Scientist: The target is a bacterial putative restriction endonuclease domain-containing protein.

Target sequence: MVEGGIFPPGERAELIDGEILAMTPQGSAHATAVRLTEEALRSAFGPGCDVRVQMPLALDPSSEPEPDVTVVPGSPRDYRDAHPASALLVVEVSDTTLSYDRAQKGSLYARAGLREFWVVNLLDRRLEVHRDPIRQADGHYGWGYRTVEHYASGDSLFPLAAPQSRVAVADLLP

Starting minibinder: MSVKEYTEEVKAKFAEYKADPNPDKEEVKYFQLEAFRFFKANLQDKYAPEIKKVTKEFYKFVKTL

Predicted starting complex, target first:
């Protein structure tokens, strides 16, 4: 996180439950995984959905994260006048931020009612799939996902909102 | 409007809400999101740390409502 006067170009800021977070520049492996995930999800969800990369998701007045990849219905022009407030799928690509992505981001997305949340885990080279948001008293924001399934690099899965489209985990990993 | 000028407007609006015994909570939340978005759009401005600070204090206030 960069503190002080002038922020470097390209730095992103997120609003998470009233906290303002400035993120450090991403590494090459992380950026590669984001691009691979974007390509795979654009293919899987097809032309009726828009795949957004590191763009605002306006969950509520106290939370506006910029998920690494977000899949929303419709076309890019549908969001010309307002950022999306929900998503069919939200993806975080994680290396040094794994704990935060699982705990804080996972609880945030569950509280927002997002039905499916993926963590592309670069450290362990696997996909972690979170589904079915529920209240959890010990969740960071009082919410979590009922199911968390791990998929190894040799596995495939079907997104909830694209149940006919197989996504290979290896296609998301650099 | 300059980042400095907008920061002063945010401070003034914040003071107005603090003095209101029954502020409209949704209006207050919407205004603080606008302040965050302005900070985010102006990260390279030399006054960005000041609007970030004011916006953070605003969010702390909203949590007490």
């Amino acid at each position: 996180m960069v503190e002080g006067g002038i922020f470097p170009p390209g730095e992103r800021a997120e609003l998470i439950d009233g906290e303002i977070l400035a993120m450090t520049p991403q590494g090459s492996a992380h950026a590669t995984a984001v691009r691979l995930t974007e390509e795979a999800l654009r293919s899987a969800f097809g032309p009726g959905c828009d795949v957004r990369v590191q763009m605002p998701l306006a969950l509520d007045p106290s939370s506006e994260p910029e998920p690494d990849v977000t899949v929303v219905p419709g076309s890019p022009r549908d969001y010309r006048d307002a950022h999306p407030a929900s998503a069919l799928l939200v993806v975080e690509v994680s290396d040094t931020t794994l704990s935060y992505d699982r705990a804080q981001k996972g609880s945030l997305y569950a509280r927002a009612g997002l039905r499916e949340f993926w963590v592309v885990n670069l450290l362990d080279r696997r996909l972690e799939v979170h589904r079915d948001p529920i209240r959890q008293a010990d969740g960071h924001y009082g919410w979590g996902y009922r199911t968390v399934e791990h998929y190894a690099s040799g596995d495939s899965l079907f997104p909830l909102a694209a149940p006919q489209s197989r996504v290979a985990v290896a296609d998301l990993l650099p | 409007m300059s980042v400095k000028e907008y920061t002063e407007e945010v401070k003034a609006k914040f003071a107005e809400y603090k003095a209101d015994p029954n502020p409209d909570k949704e209006e207050v939340k919407y205004f603080q999101l606008e302040a965050f978005r302005f900070f985010k759009a102006n990260l390279q401005d030399k006054y960005a740390p000041e609007i970030k600070k004011v916006t953070k204090e605003f969010y702390k206030f909203v949590k007490t409502l």

All structures and binding outcomes here are computed, not measured.

What do binder mutations R37->P, K56->R and Y59->Q do? R37 pairs with target E64, K56 touches target I20, and Y59 contacts target L15, G18, P61 and S62.

Colleague: They bring a large predicted loss, with no reliable binding pose. Proline may disrupt helix 2, besides removing the salt bridge. The start remains the parent.

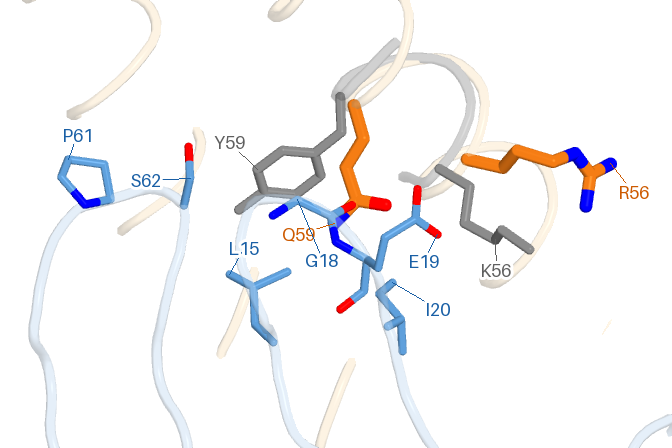
Y59->Q and K56->R overlaid on the parent's pose, with old side chains gray, new ones orange, and target residues, including I20 and P61, blue. These views use one predicted model apiece and draw its polar contacts as dashes; a bond that most other predictions lack is treated as absent in the text.

Scientist: What about K56->N and Y59->G, plus I51->L at a position without steady target contact?

Colleague: Predicted affinity increases greatly, making this the parent. N56 hydrogen-bonds to target I20's backbone, and G59 grazes target G18, whose backbone now bonds to binder Q32. Some contacts with target F7 and P8 go. Removing tyrosine may let the helices settle closer, though no mutation is isolated.

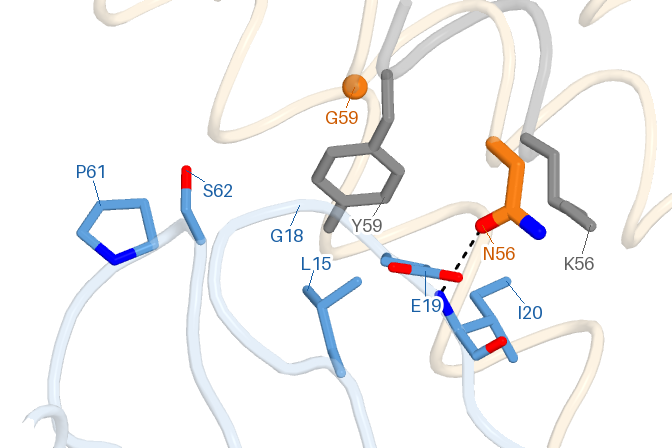
Y59->G and K56->N beside target G18, E19 and I20.

Scientist: And F36->M, K40->R and N56->K? F36 lies against target A13, E14, L15, I20 and E64, K40 pairs with target E66, and N56 holds that backbone bond.

Colleague: The calculation strongly disfavors them and cannot place the binder reliably. Losing both the aromatic ring and the short amide may undo the fit.

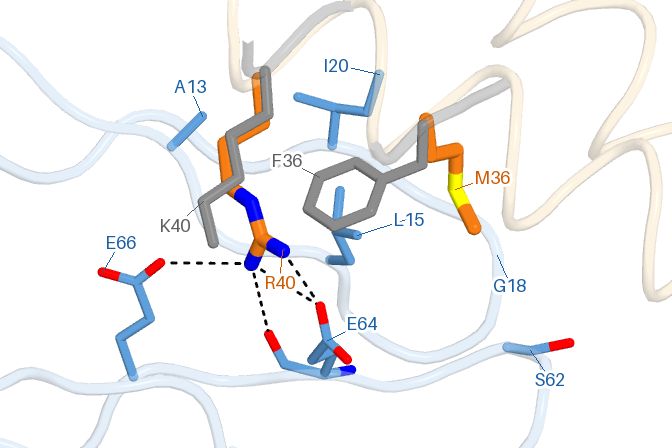
F36->M and K40->R near target L15, I20 and E66.

Scientist: How about P49->Q and K63->H? P49 lacks a steady partner, while K63 engages target D17's backbone and carboxylate.

Colleague: That is a predicted gain, and both carry forward. Q49 reaches target F7, and H63 keeps the backbone bond without the salt bridge. The added contact may outweigh that loss.

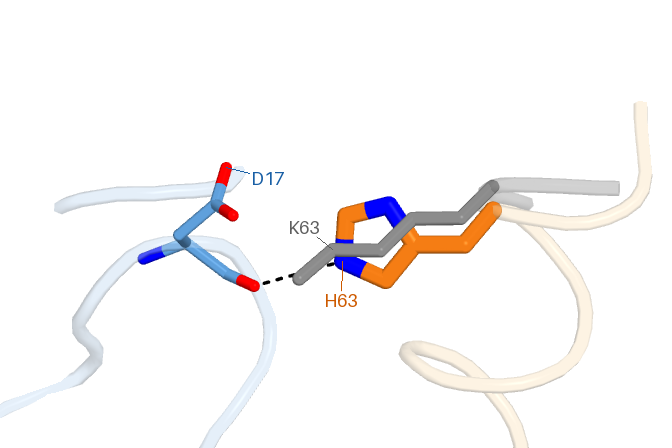
K63->H beside target D17.

Scientist: Then L43->Y and Q49->R? Both old residues touch target F7, and L43 also meets target E11 and R12.

Colleague: This design is inferior by the score. Y43 retains only target F7, and R49 moves to target I6, suggesting a looser hold on that loop.

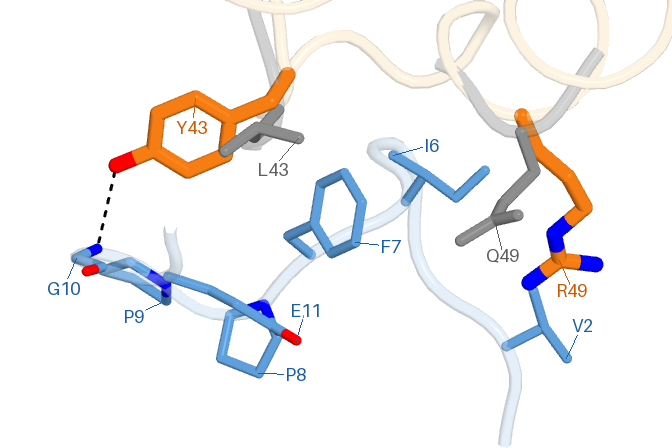
L43->Y and Q49->R near target I6, F7 and E11.

Scientist: What of F36->W, R37->G and L43->F, changing the residues against target L15, E64 and F7, respectively?

Colleague: Predicted affinity decreases sharply, and the pose is uncertain. Tryptophan may be too bulky, while glycine removes a charge and could loosen helix 2.

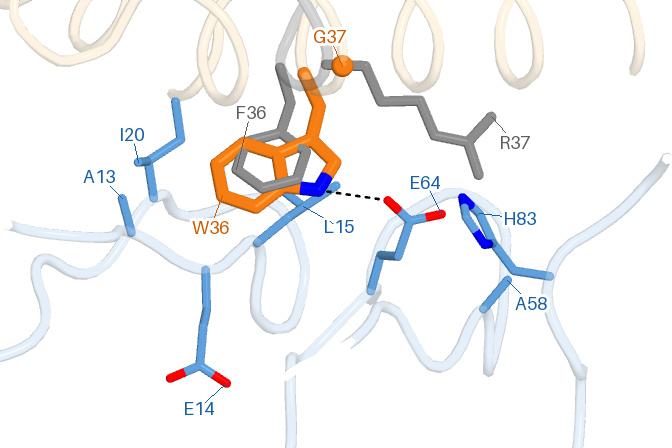
F36->W and R37->G near target L15, I20 and E64.

Scientist: And F36->Y with F39->H? F36 covers the target patch around A13, and F39 touches target F7 and I20.

Colleague: The pair is predicted to be deleterious. Y36 keeps its contacts and adds a hydrogen bond to target A13's backbone, but H39 loses target F7. More polar rings may suit this greasy surface less well.

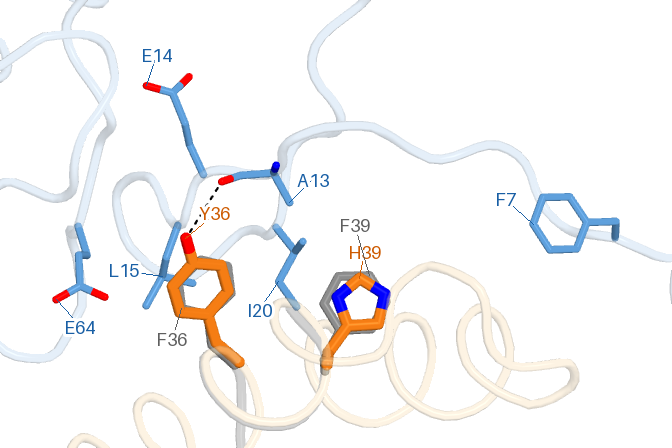
F36->Y and F39->H beside target F7, A13 and I20.

Scientist: What happens with F58->I and H63->K? F58 has no lasting target contact, and H63 bonds to target D17's backbone.

Colleague: The design is superior by the score and becomes the parent. K63 keeps that bond and restores the salt bridge. Charge pairing plausibly helps, but I58 could contribute too.

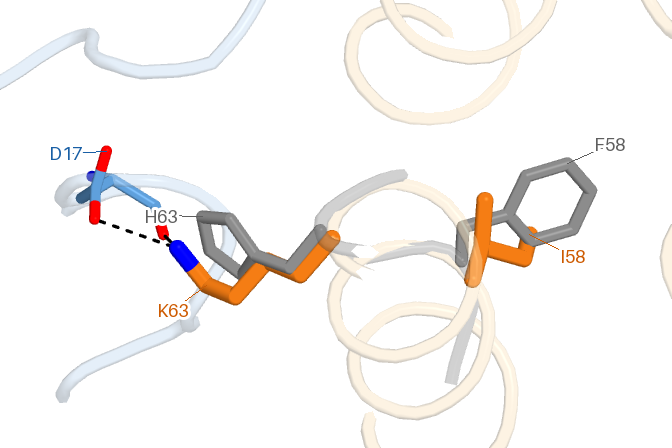
H63->K and F58->I, with target D17.

Scientist: How do Q32->N and R37->K fare? Q32 bonds to target G18's backbone, and R37 pairs with target E64.

Colleague: They produce a large predicted loss. N32 only brushes target L15 and G18, and K37 scarcely reaches target E64. The chemistry is conserved, so the shorter side chains probably lack the reach.

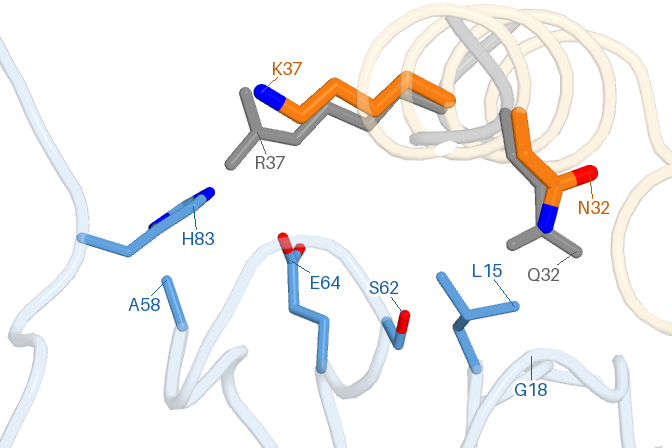
Q32->N and R37->K near target G18 and E64.

Scientist: And L43->Y, A48->N and G59->N? L43 shares a backbone hydrogen bond with target F7, while A48 and G59 skim target G5 and G18, respectively.

Colleague: These are strongly disfavored by the calculation. Y43 trades target F7 for E11, and N48 finds no steady partner. N59 bonds to target G18 and E19, but binder N56 loses its backbone bond. A side chain at 59 may displace its neighbors.

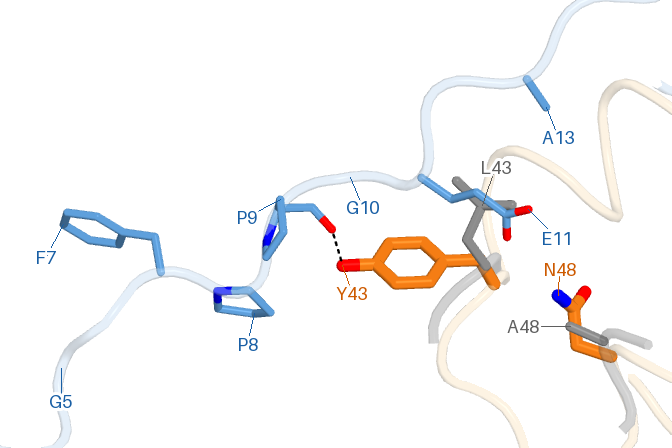
L43->Y and A48->N near target G5, F7 and E11.

Scientist: What about F36->Q and N56->Y, where both old residues contact target I20?

Colleague: The result is far inferior by the score, without a dependable pose. Glutamine probably covers the hydrophobic patch poorly, and tyrosine is unlikely to reproduce asparagine's backbone bond.

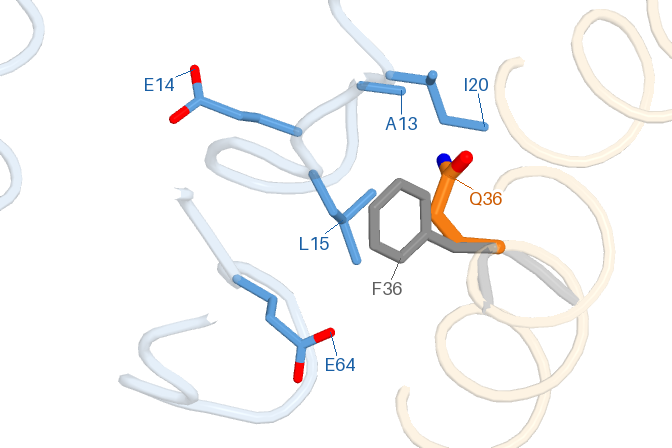
F36->Q overlaid on the parent's pose, near target A13, L15 and I20.

Scientist: Suppose G59->N, next to target G18, comes with K52->V, where lysine rests against target I20?

Colleague: Predicted affinity decreases. V52 touches target F7 and I20, and N59 again bonds to target G18 and E19. Once more, binder N56 loses its backbone bond, and binder Q32 and F39 lose packing. That repetition suggests N59 disturbs the fit.

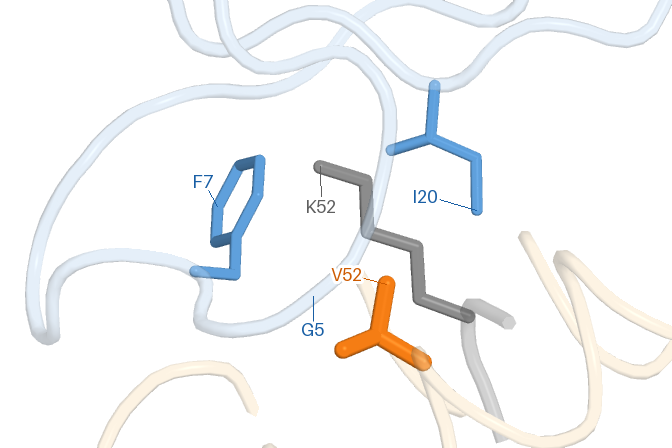
K52->V beside target F7 and I20.

Scientist: And Y30->E, F36->I and L43->H? Y30 touches target P61, F36 the target's L15 patch, and L43 target F7.

Colleague: They are predicted to be highly deleterious. No trustworthy pose emerges, so contacts cannot explain it, although all three replace side chains that supplied packing.

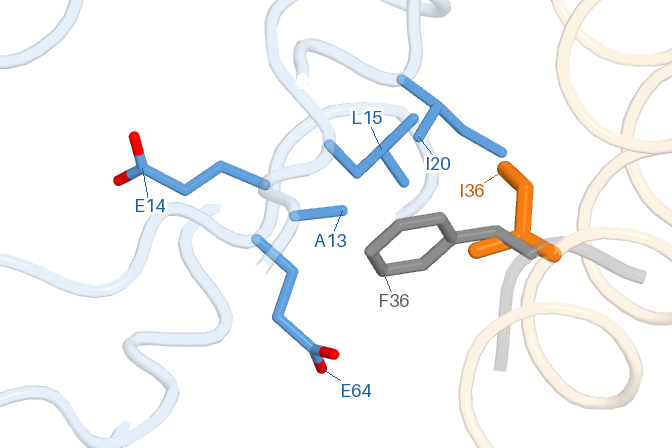
F36->I near target A13, L15 and I20.

Scientist: What do K29->R and K40->Y give? K29 leans on target P61, and K40 pairs with target E66.

Colleague: They give a predicted loss. Yet R29 adds a salt bridge to target D60 and a hydrogen bond to target S62, while Y40 touches target R12 and A13 and hydrogen-bonds to target E66. Perhaps these cannot replace lysine's charge pairing.

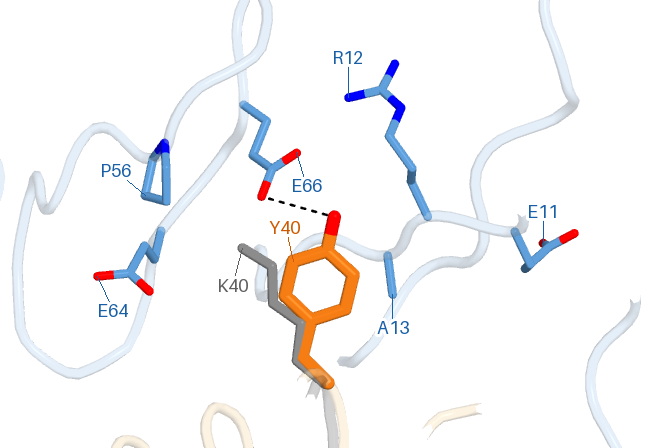
K40->Y beside target R12, A13 and E66.

Scientist: How about F36->I, at the target's L15 patch, with K46->I? K46 lightly contacts target G5 and I6.

Colleague: Predicted affinity decreases steeply, leaving the pose unresolved. Branched isoleucine probably cannot mimic the flat ring at 36, though the other mutation may matter too.

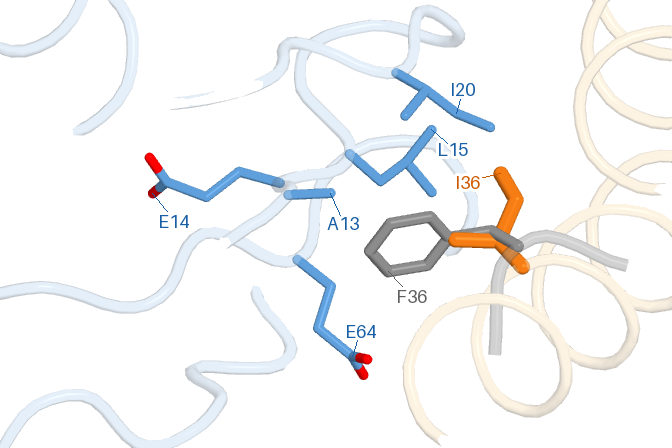
F36->I near target E14, L15 and E64.

Scientist: And Q44->F with N56->M? Q44 hydrogen-bonds to the target backbone at F7 and P8, as N56 does at target I20.

Colleague: The calculation disfavors the pair. F44 lies against target P9 and G10, and M56 still touches target I20, but their backbone bonds disappear. Nonpolar contact seems a poor substitute.

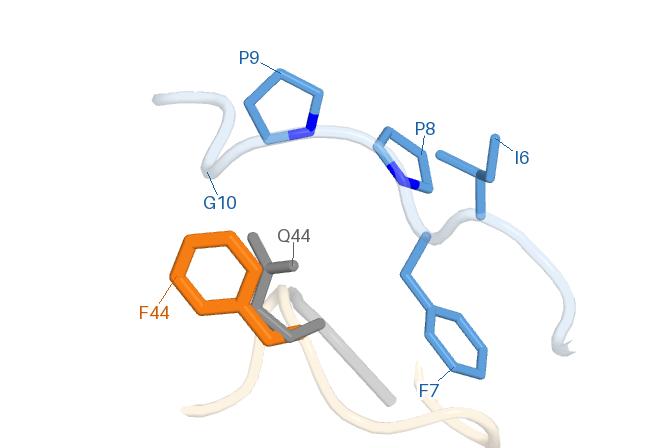
Q44->F beside target F7, P8, P9 and G10.

Scientist: Which design is best overall?

Colleague: The current parent, which is far superior to the start by the score. It carries P49->Q, I51->L, K56->N, F58->I and Y59->G.

Final sequence: MSVKEYTEEVKAKFAEYKADPNPDKEEVKYFQLEAFRFFKANLQDKYAQELKKVTNEIGKFVKTL

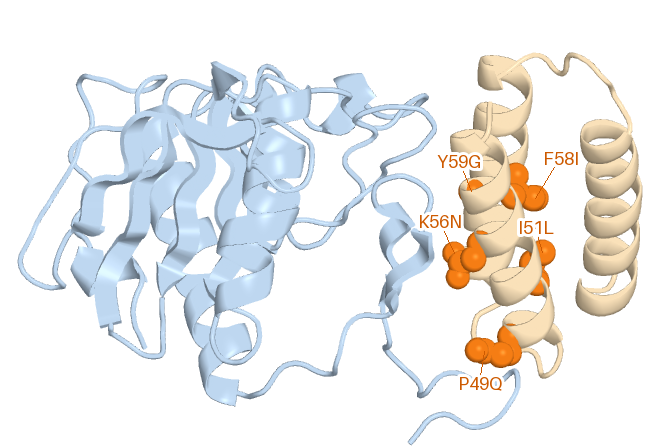
The final complex, with the target pale blue, the binder pale orange, and side chains differing from the start as orange spheres.

Scientist: So what does this target want from a binder?

Colleague: The mutations come in groups, so individual roles are inferred. The predictions favor a hydrophobic center, with binder F36 over target A13, L15 and I20, and binder F39 and L43 against target F7. Around it, they favor amides that reach the target backbone, namely binder Q32, Q44 and N56, and positive charges, with binder R37, K40 and K63 meeting target E64, E66 and D17. Glycine at binder position 59 seems to leave room for that fit.

They disfavor designs that replace binder F36, put proline or glycine at 37, shorten the side chains at 32 and 37, or gain new contacts at the expense of the backbone hydrogen bonds.